The target is an Hpt domain-containing protein from Paracoccus, or one domain of it: MTRISVLTVSEAARIDVQRLEQIIQELGEIAAGQIIGMALEQMALTLHRTVSAFQRGDPGMIVAHADKLSRLAWQMGMVTLTAVAIDVGACAERQDYTALAATVGRLERIGNHSLTELWDLRETP

The starting binder is a 92-residue miniprotein: MSKKNEKVAKEILEVLKKDDGDGEFDLDDVINFFKGKDEIDLEDFLEVLKKSKKLRAAFKMLIQFAKDGEISIEDAYEILKNTFEALKKENQ

Predicted structure:
Amino acid sequence: MTRISVLTVSEAARIDVQRLEQIIQELGEIAAGQIIGMALEQMALTLHRTVSAFQRGDPGMIVAHADKLSRLAWQMGMVTLTAVAIDVGACAERQDYTALAATVGRLERIGNHSLTELWDLRETP
Amino acid sequence: MSKKNEKVAKEILEVLKKDDGDGEFDLDDVINFFKGKDEIDLEDFLEVLKKSKKLRAAFKMLIQFAKDGEISIEDAYEILKNTFEALKKENQ
């Protein structure tokens, strides 16, 4: 009898906190705080630009923005956001617009949740 | 950039490549990062860079973000300056 695991809410927006702790240990609190803060701002901007490019029907820019977002998200330990951003880029590249619309909706939900969670982590001692 | 600063930039690159092993940086990346800026003495920076793993890690991350267009060179330089000044204070 095969048991099927149920995904939790934490798996839908997983952040690798150990990655963030490693950044702080490697860079020190001052540099890490500034770099993480700028990455957060850039991810928020890039998320907006990805959604806007989708609304304009510009698949080349969707791919470019999704790629940038996935790289930033990966560096910050945002595992789920990274995966969804990669999926958006793939849908745009193959011009699968039905999947693209669904995946961009998912990107926006996961992106907003992940960015809020990262912001809250910066403010909690 | 002066020939003296180019020599220091080459030494900076060598320090980063020894530490990382996977250098995605070249000399132009280092030169462009500091181009037109004089708030950091490059010889002093190099000496702290040799001693501080934190400064090496911060600089590598900042230069990569700036190179990829993820943040401006101006913002990256300001963060580097603040980090460098803080690390100099810790050594006193």

The site is mostly helical, with the target's nonpolar Leu27, Ala31, Ile35, Met38 and Leu72 lying among its polar Glu26, Gln34 and Gln75. The binder meets it with helices 4 and 5 and the loop between them. All structures and binding effects described here are computed, not measured. Each candidate makes replacements in the parent sequence, the best binder so far.

The first candidate combines Lys54Val and Leu62Val in helix 4, where the lysine touches target Leu27 and Gly28, and the leucine target Ile35. Predicted binding is far looser than the parent's. No reliable pose emerges; short, β-branched valines may both lose reach and strain the helix.

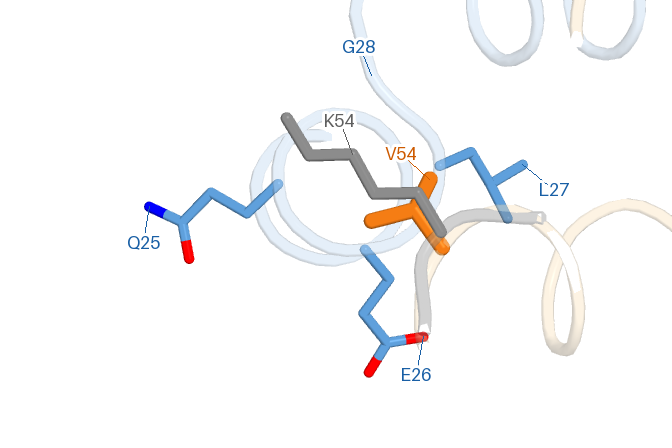
Lys54Val beside target Leu27 and Gly28, with the old side chain gray, the new one orange and target residues blue. The close-ups each come from a single predicted structure, whose polar contacts are dashed; the discussion ignores those that don't recur across predictions.

Lys54Asn alters the same lysine, along with Ala57Arg at a helix 4 contact with target Glu26. The binder bearing both is predicted to underperform the parent. Its placement is uncertain, leaving no evidence that arginine pairs with that glutamate.

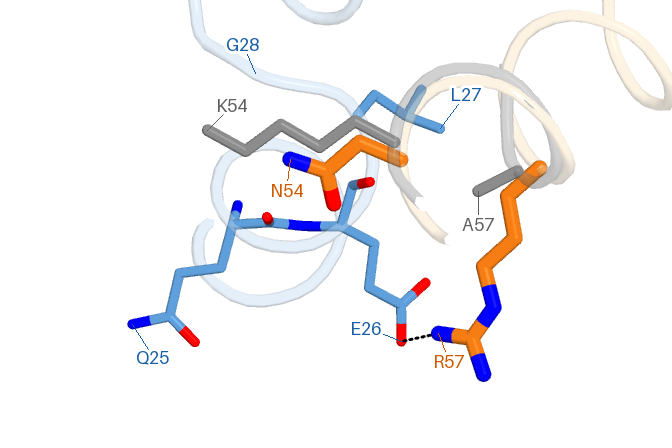
Lys54Asn and Ala57Arg beside target Gln25 through Gly28.

Met61Asp and Ile79Val change residues in helices 4 and 5 that share target Ile35, the isoleucine also meeting target Gln34 and Met38. With both present, the hold is expected to loosen. The pose is unresolved, but a charge and a shorter side chain would plausibly cover this nonpolar surface poorly.

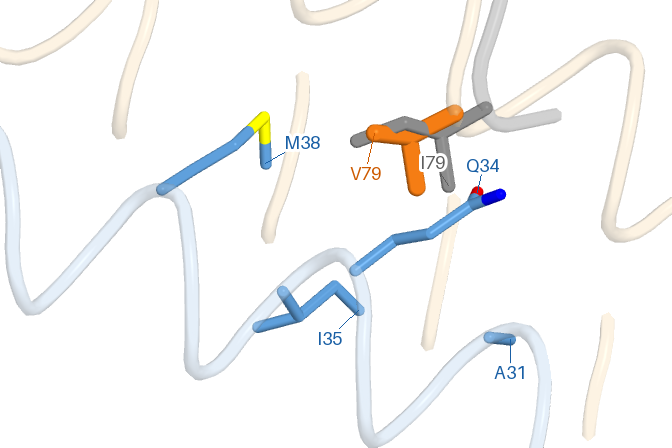
Ile79Val near target Ala31, Gln34, Ile35 and Met38.

Ala57Val alone enlarges the binder residue facing target Glu26. This candidate is modelled to bind more loosely. It has no dependable pose, and valine's bulk or weaker preference for helices may be responsible.

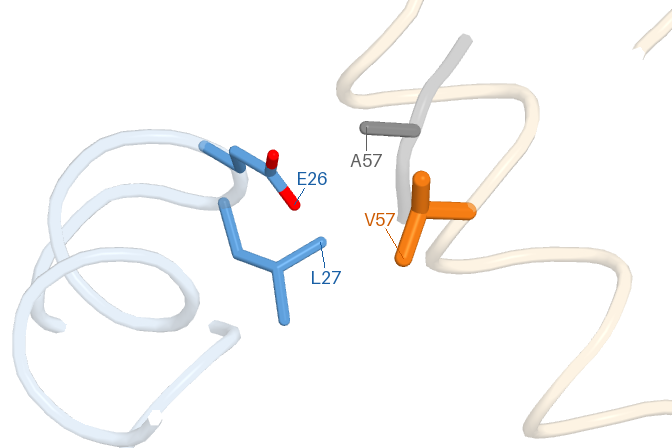
Ala57Val near target Glu26 and Leu27.

Leu62Ala shortens a side chain on target Ile35, while Glu70Asp shortens a loop residue on target Leu72. The prediction is a large regression from the parent. The binder cannot be placed with confidence, and lost reach at either position could contribute.

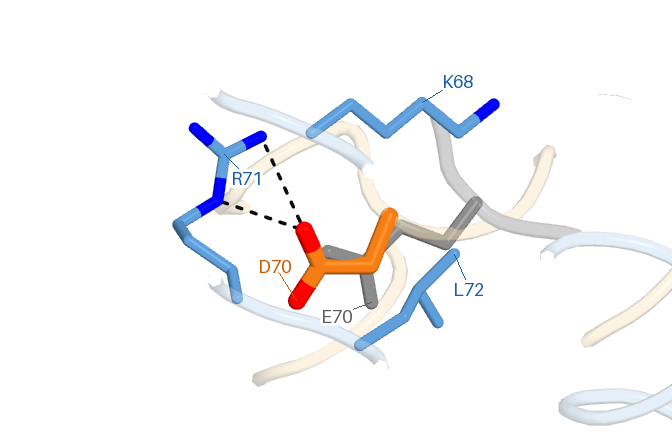
Glu70Asp near target Lys68, Arg71 and Leu72.

Ala9Leu, at a helix 1 position without steady target contact, accompanies Glu70Leu, at the loop's contact with target Leu72. Predicted binding is far tighter, and this becomes the parent sequence. Binder Leu70 lies against target Ala39, Leu72, Gln75 and Met76. The pose shifts: binder Met61 leaves target Ile35 for the region around Gln22, Glu26 and Leu27, and binder Lys54 loses its contacts. Leucine probably suits its largely nonpolar patch better than a carboxylate, which is costly to strip of water. Binder Leu9 still makes no steady contact but could help through the fold.

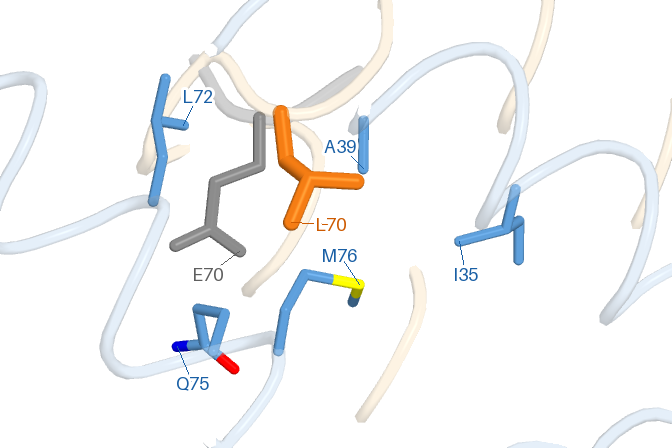
Glu70Leu among target Ala39, Leu72, Gln75 and Met76.

Leu70Thr replaces the leucine on that patch, and Ala57Gly removes the methyl group touching target Glu26. The resulting binder is predicted to fall short of the parent. Threonine keeps only target Ala39, and glycine scarcely reaches the glutamate, suggesting a loss of packing.

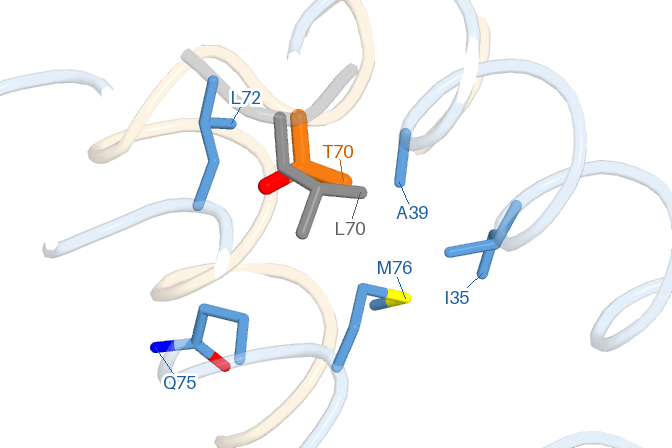
Leu70Thr with target Ala39, Leu72, Gln75 and Met76.

Leu70Phe alters the same loop contact, together with Leu62Met, whose leucine now rests on target Leu27. Given this pair, the hold is expected to loosen greatly. The methionine meets target Ile35 and the ring target Arg71 and Leu72, while binder Met61 and Phe65 lose contacts. Shape may matter as much as hydrophobicity, though either replacement could be at fault.

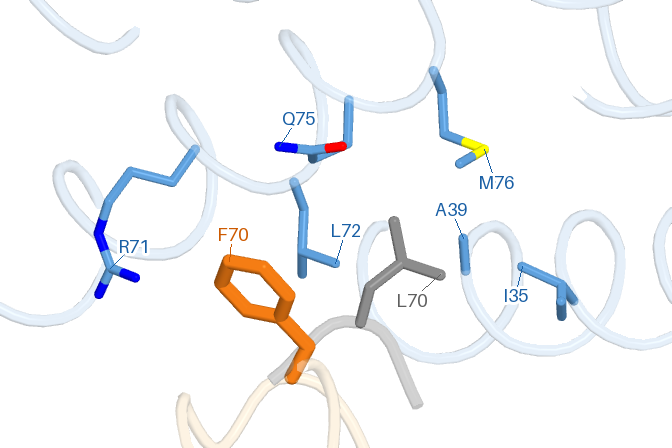
Leu70Phe with target Ala39, Arg71, Leu72 and Met76.

Met61Pro replaces a helix 4 side chain spanning target Gln22, Ile23, Glu26 and Leu27. The candidate is modelled to bind far more loosely. No trustworthy pose remains; proline, lacking a backbone amide hydrogen, probably disrupts the helix as well as giving up methionine's reach.

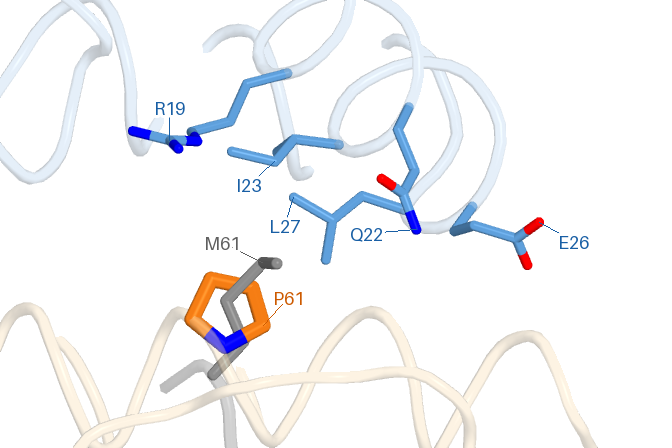
Met61Pro near target Gln22, Ile23, Glu26 and Leu27.

Ala58Ser changes a helix 4 residue grazing target Glu26 and Leu27, and Ile71Gln a loop residue on target Ile35 and Met38. The computed result is a large regression. The pose is uncertain, but both replacements would bring polar groups toward nonpolar surface.

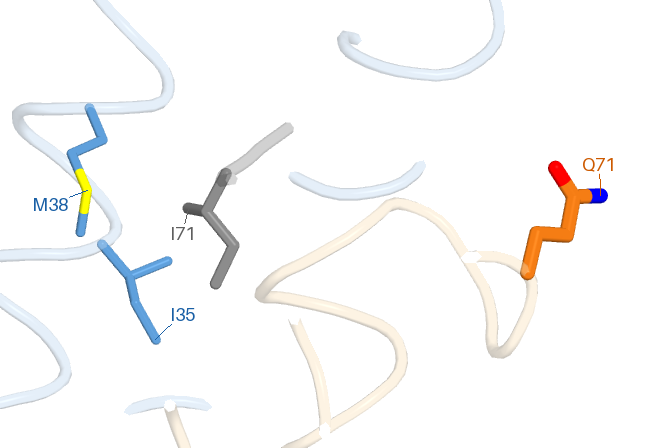
Ile71Gln near target Ile35 and Met38.

Asp75Asn and Ile79Ala fall in helix 5, where the aspartate touches target Met38 and the isoleucine target Ala31 and Ile35. Predicted binding is looser than the parent's. Asparagine keeps its partner, but alanine only brushes the isoleucine's, and binder Leu70 loses target Gln75. Thinner packing is a likely contributor.

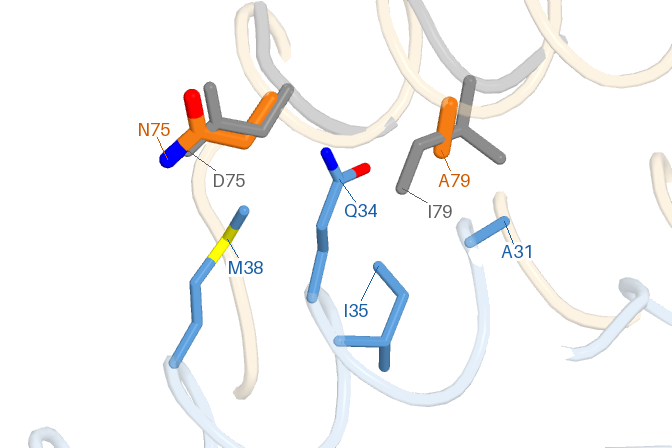
Ile79Ala and Asp75Asn with target Ala31, Ile35 and Met38.

Thr83Ile replaces a helix 5 residue that initially touches target Ala31 but has no steady contact in the current parent. The binder bearing it is predicted to outperform that parent by far, and succeeds it. Isoleucine settles on target Ala31, Gln34 and Ile35. The pose shifts, returning binder Lys54 to target Leu27 and Gly28, and binder Met61 to target Ile35 at the expense of target Gln22, Ile23 and Glu26. Exchanging a hydroxyl for an ethyl group probably extends the buried nonpolar surface.

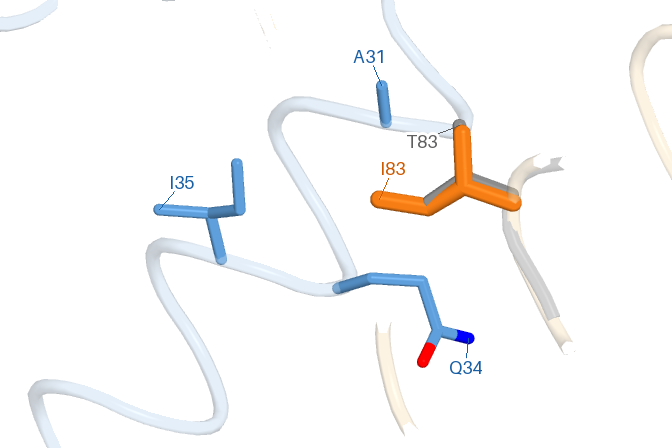
Thr83Ile with target Ala31, Gln34 and Ile35.

Asp75Asn next appears alone, where the aspartate now just grazes target Gln42. With it present, the hold is expected to loosen. Asparagine meets target Met38, and in a shifted pose binder Lys54 trades its packing for a hydrogen bond to the backbone of target Gln25, while binder Met61 leaves target Ile35. That rearrangement may be the cost, though the contacts do not explain why removing the charge causes it.

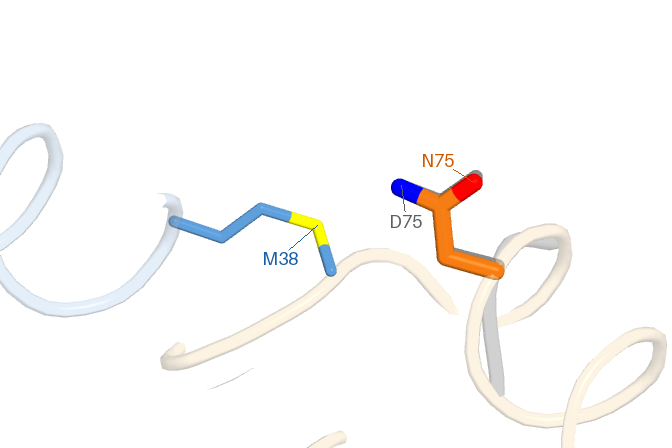
Asp75Asn beside target Met38.

Ile63Leu changes a helix 4 residue with no steady target contact. The candidate is modelled to bind much like the parent, which is retained. Binder Met61 gains target Ile23, but the leucine stays off the interface, where so conservative a change probably matters little.

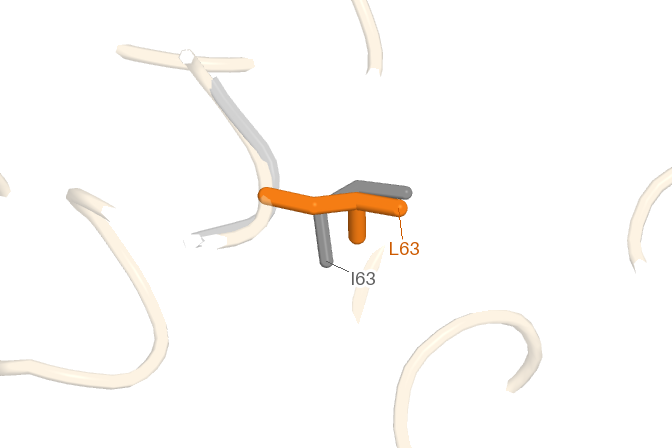
Ile63Leu, with no target residue close enough to draw.

Ile71Phe enlarges a loop residue now on target Met38 and Gln42, and Leu87Phe a helix 5 residue without steady contact. The prediction is an improvement, and both enter the parent sequence. Binder Phe71 adds target Ile35 and Ala39, while binder Phe87 only skims target Leu27. Binder Ala58 gains target Leu27, and target Met38 exchanges binder Phe65 for Asp75. The broader coverage by binder Phe71 is a plausible cause, although neither replacement is tested alone.

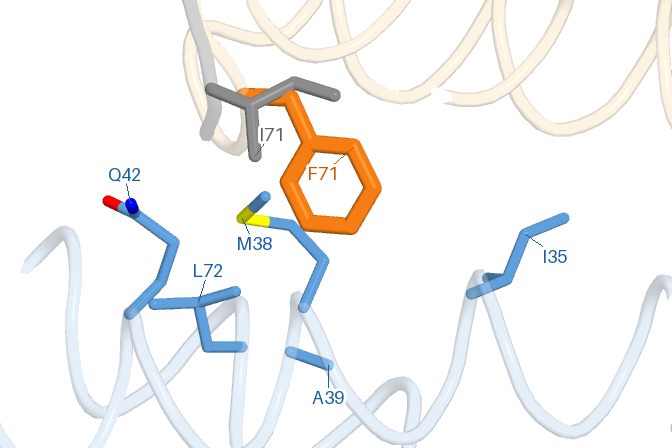
Ile71Phe among target Ile35, Met38, Ala39 and Gln42.

Gly69Asp alters a loop residue in faint contact with target Lys68. Predicted binding is about level with the parent's, and the replacement is not kept. A backbone hydrogen bond to that lysine appears, perhaps worth little in competition with water.

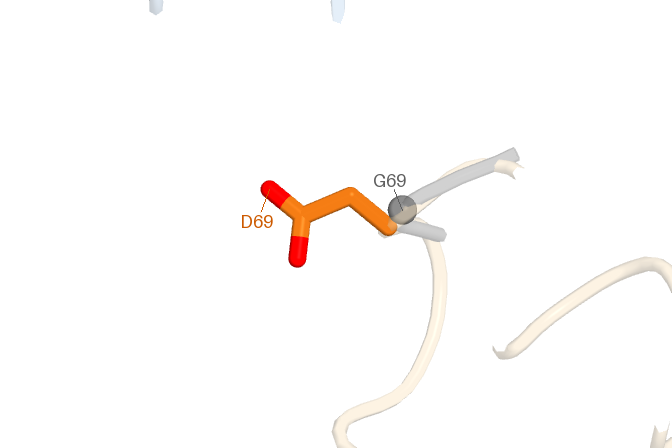
Gly69Asp, with no target residue drawn.

Leu62Phe replaces the helix 4 leucine resting on target Ile35. The binder bearing it is predicted to underperform the parent by a wide margin. The ring keeps that contact, but binder Ala58 loses target Leu27 and binder Phe71 loses target Ile35, suggesting that the extra bulk displaces its neighbours.

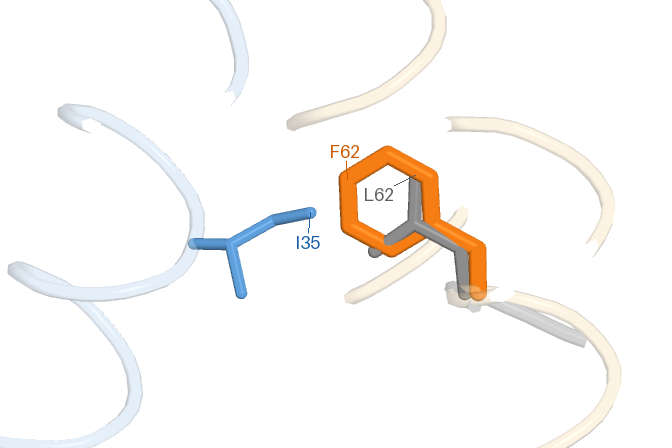
Leu62Phe beside target Ile35.

The best design carries Ala9Leu, Glu70Leu, Ile71Phe, Thr83Ile and Leu87Phe, and is predicted to bind far better than the start: MSKKNEKVLKEILEVLKKDDGDGEFDLDDVINFFKGKDEIDLEDFLEVLKKSKKLRAAFKMLIQFAKDGLFSIEDAYEILKNIFEAFKKENQ

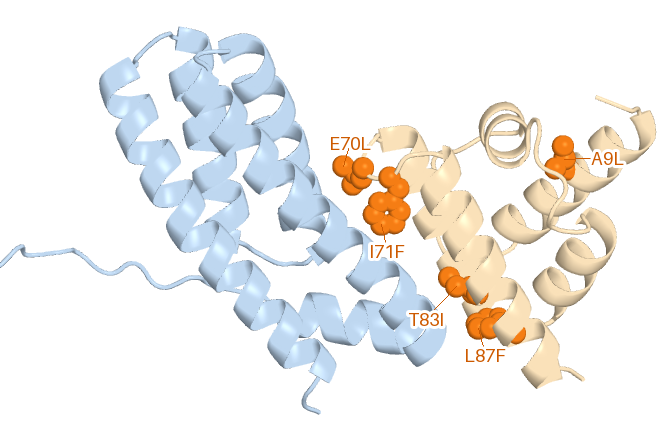
The final complex, with the target pale blue, the binder pale orange and side chains that differ from the start as orange spheres.

The predictions favor a continuous nonpolar face centred on target Ile35, supplied by binder Met61, Leu62, Phe65, Phe71 and Ile83. Around it, binder Lys54 and Ala58 cover target Leu27, binder Ile79 covers target Gln34 and Met38, and binder Leu70 finishes against target Arg71 and Leu72. Single replacements give the clearest support to isoleucine at binder position 83, leucine at 62, a small alanine at 57 and aspartate at 75. The preferences for leucine at 70 and an aromatic ring at 71 rest on paired changes.

The predictions disfavor proline at binder position 61 and a ring at 62 and, less directly, shorter or more polar side chains at the nonpolar contacts. They favor hydrocarbon sized to each position, whereas the candidates that add a hydrogen bond show no predicted gain.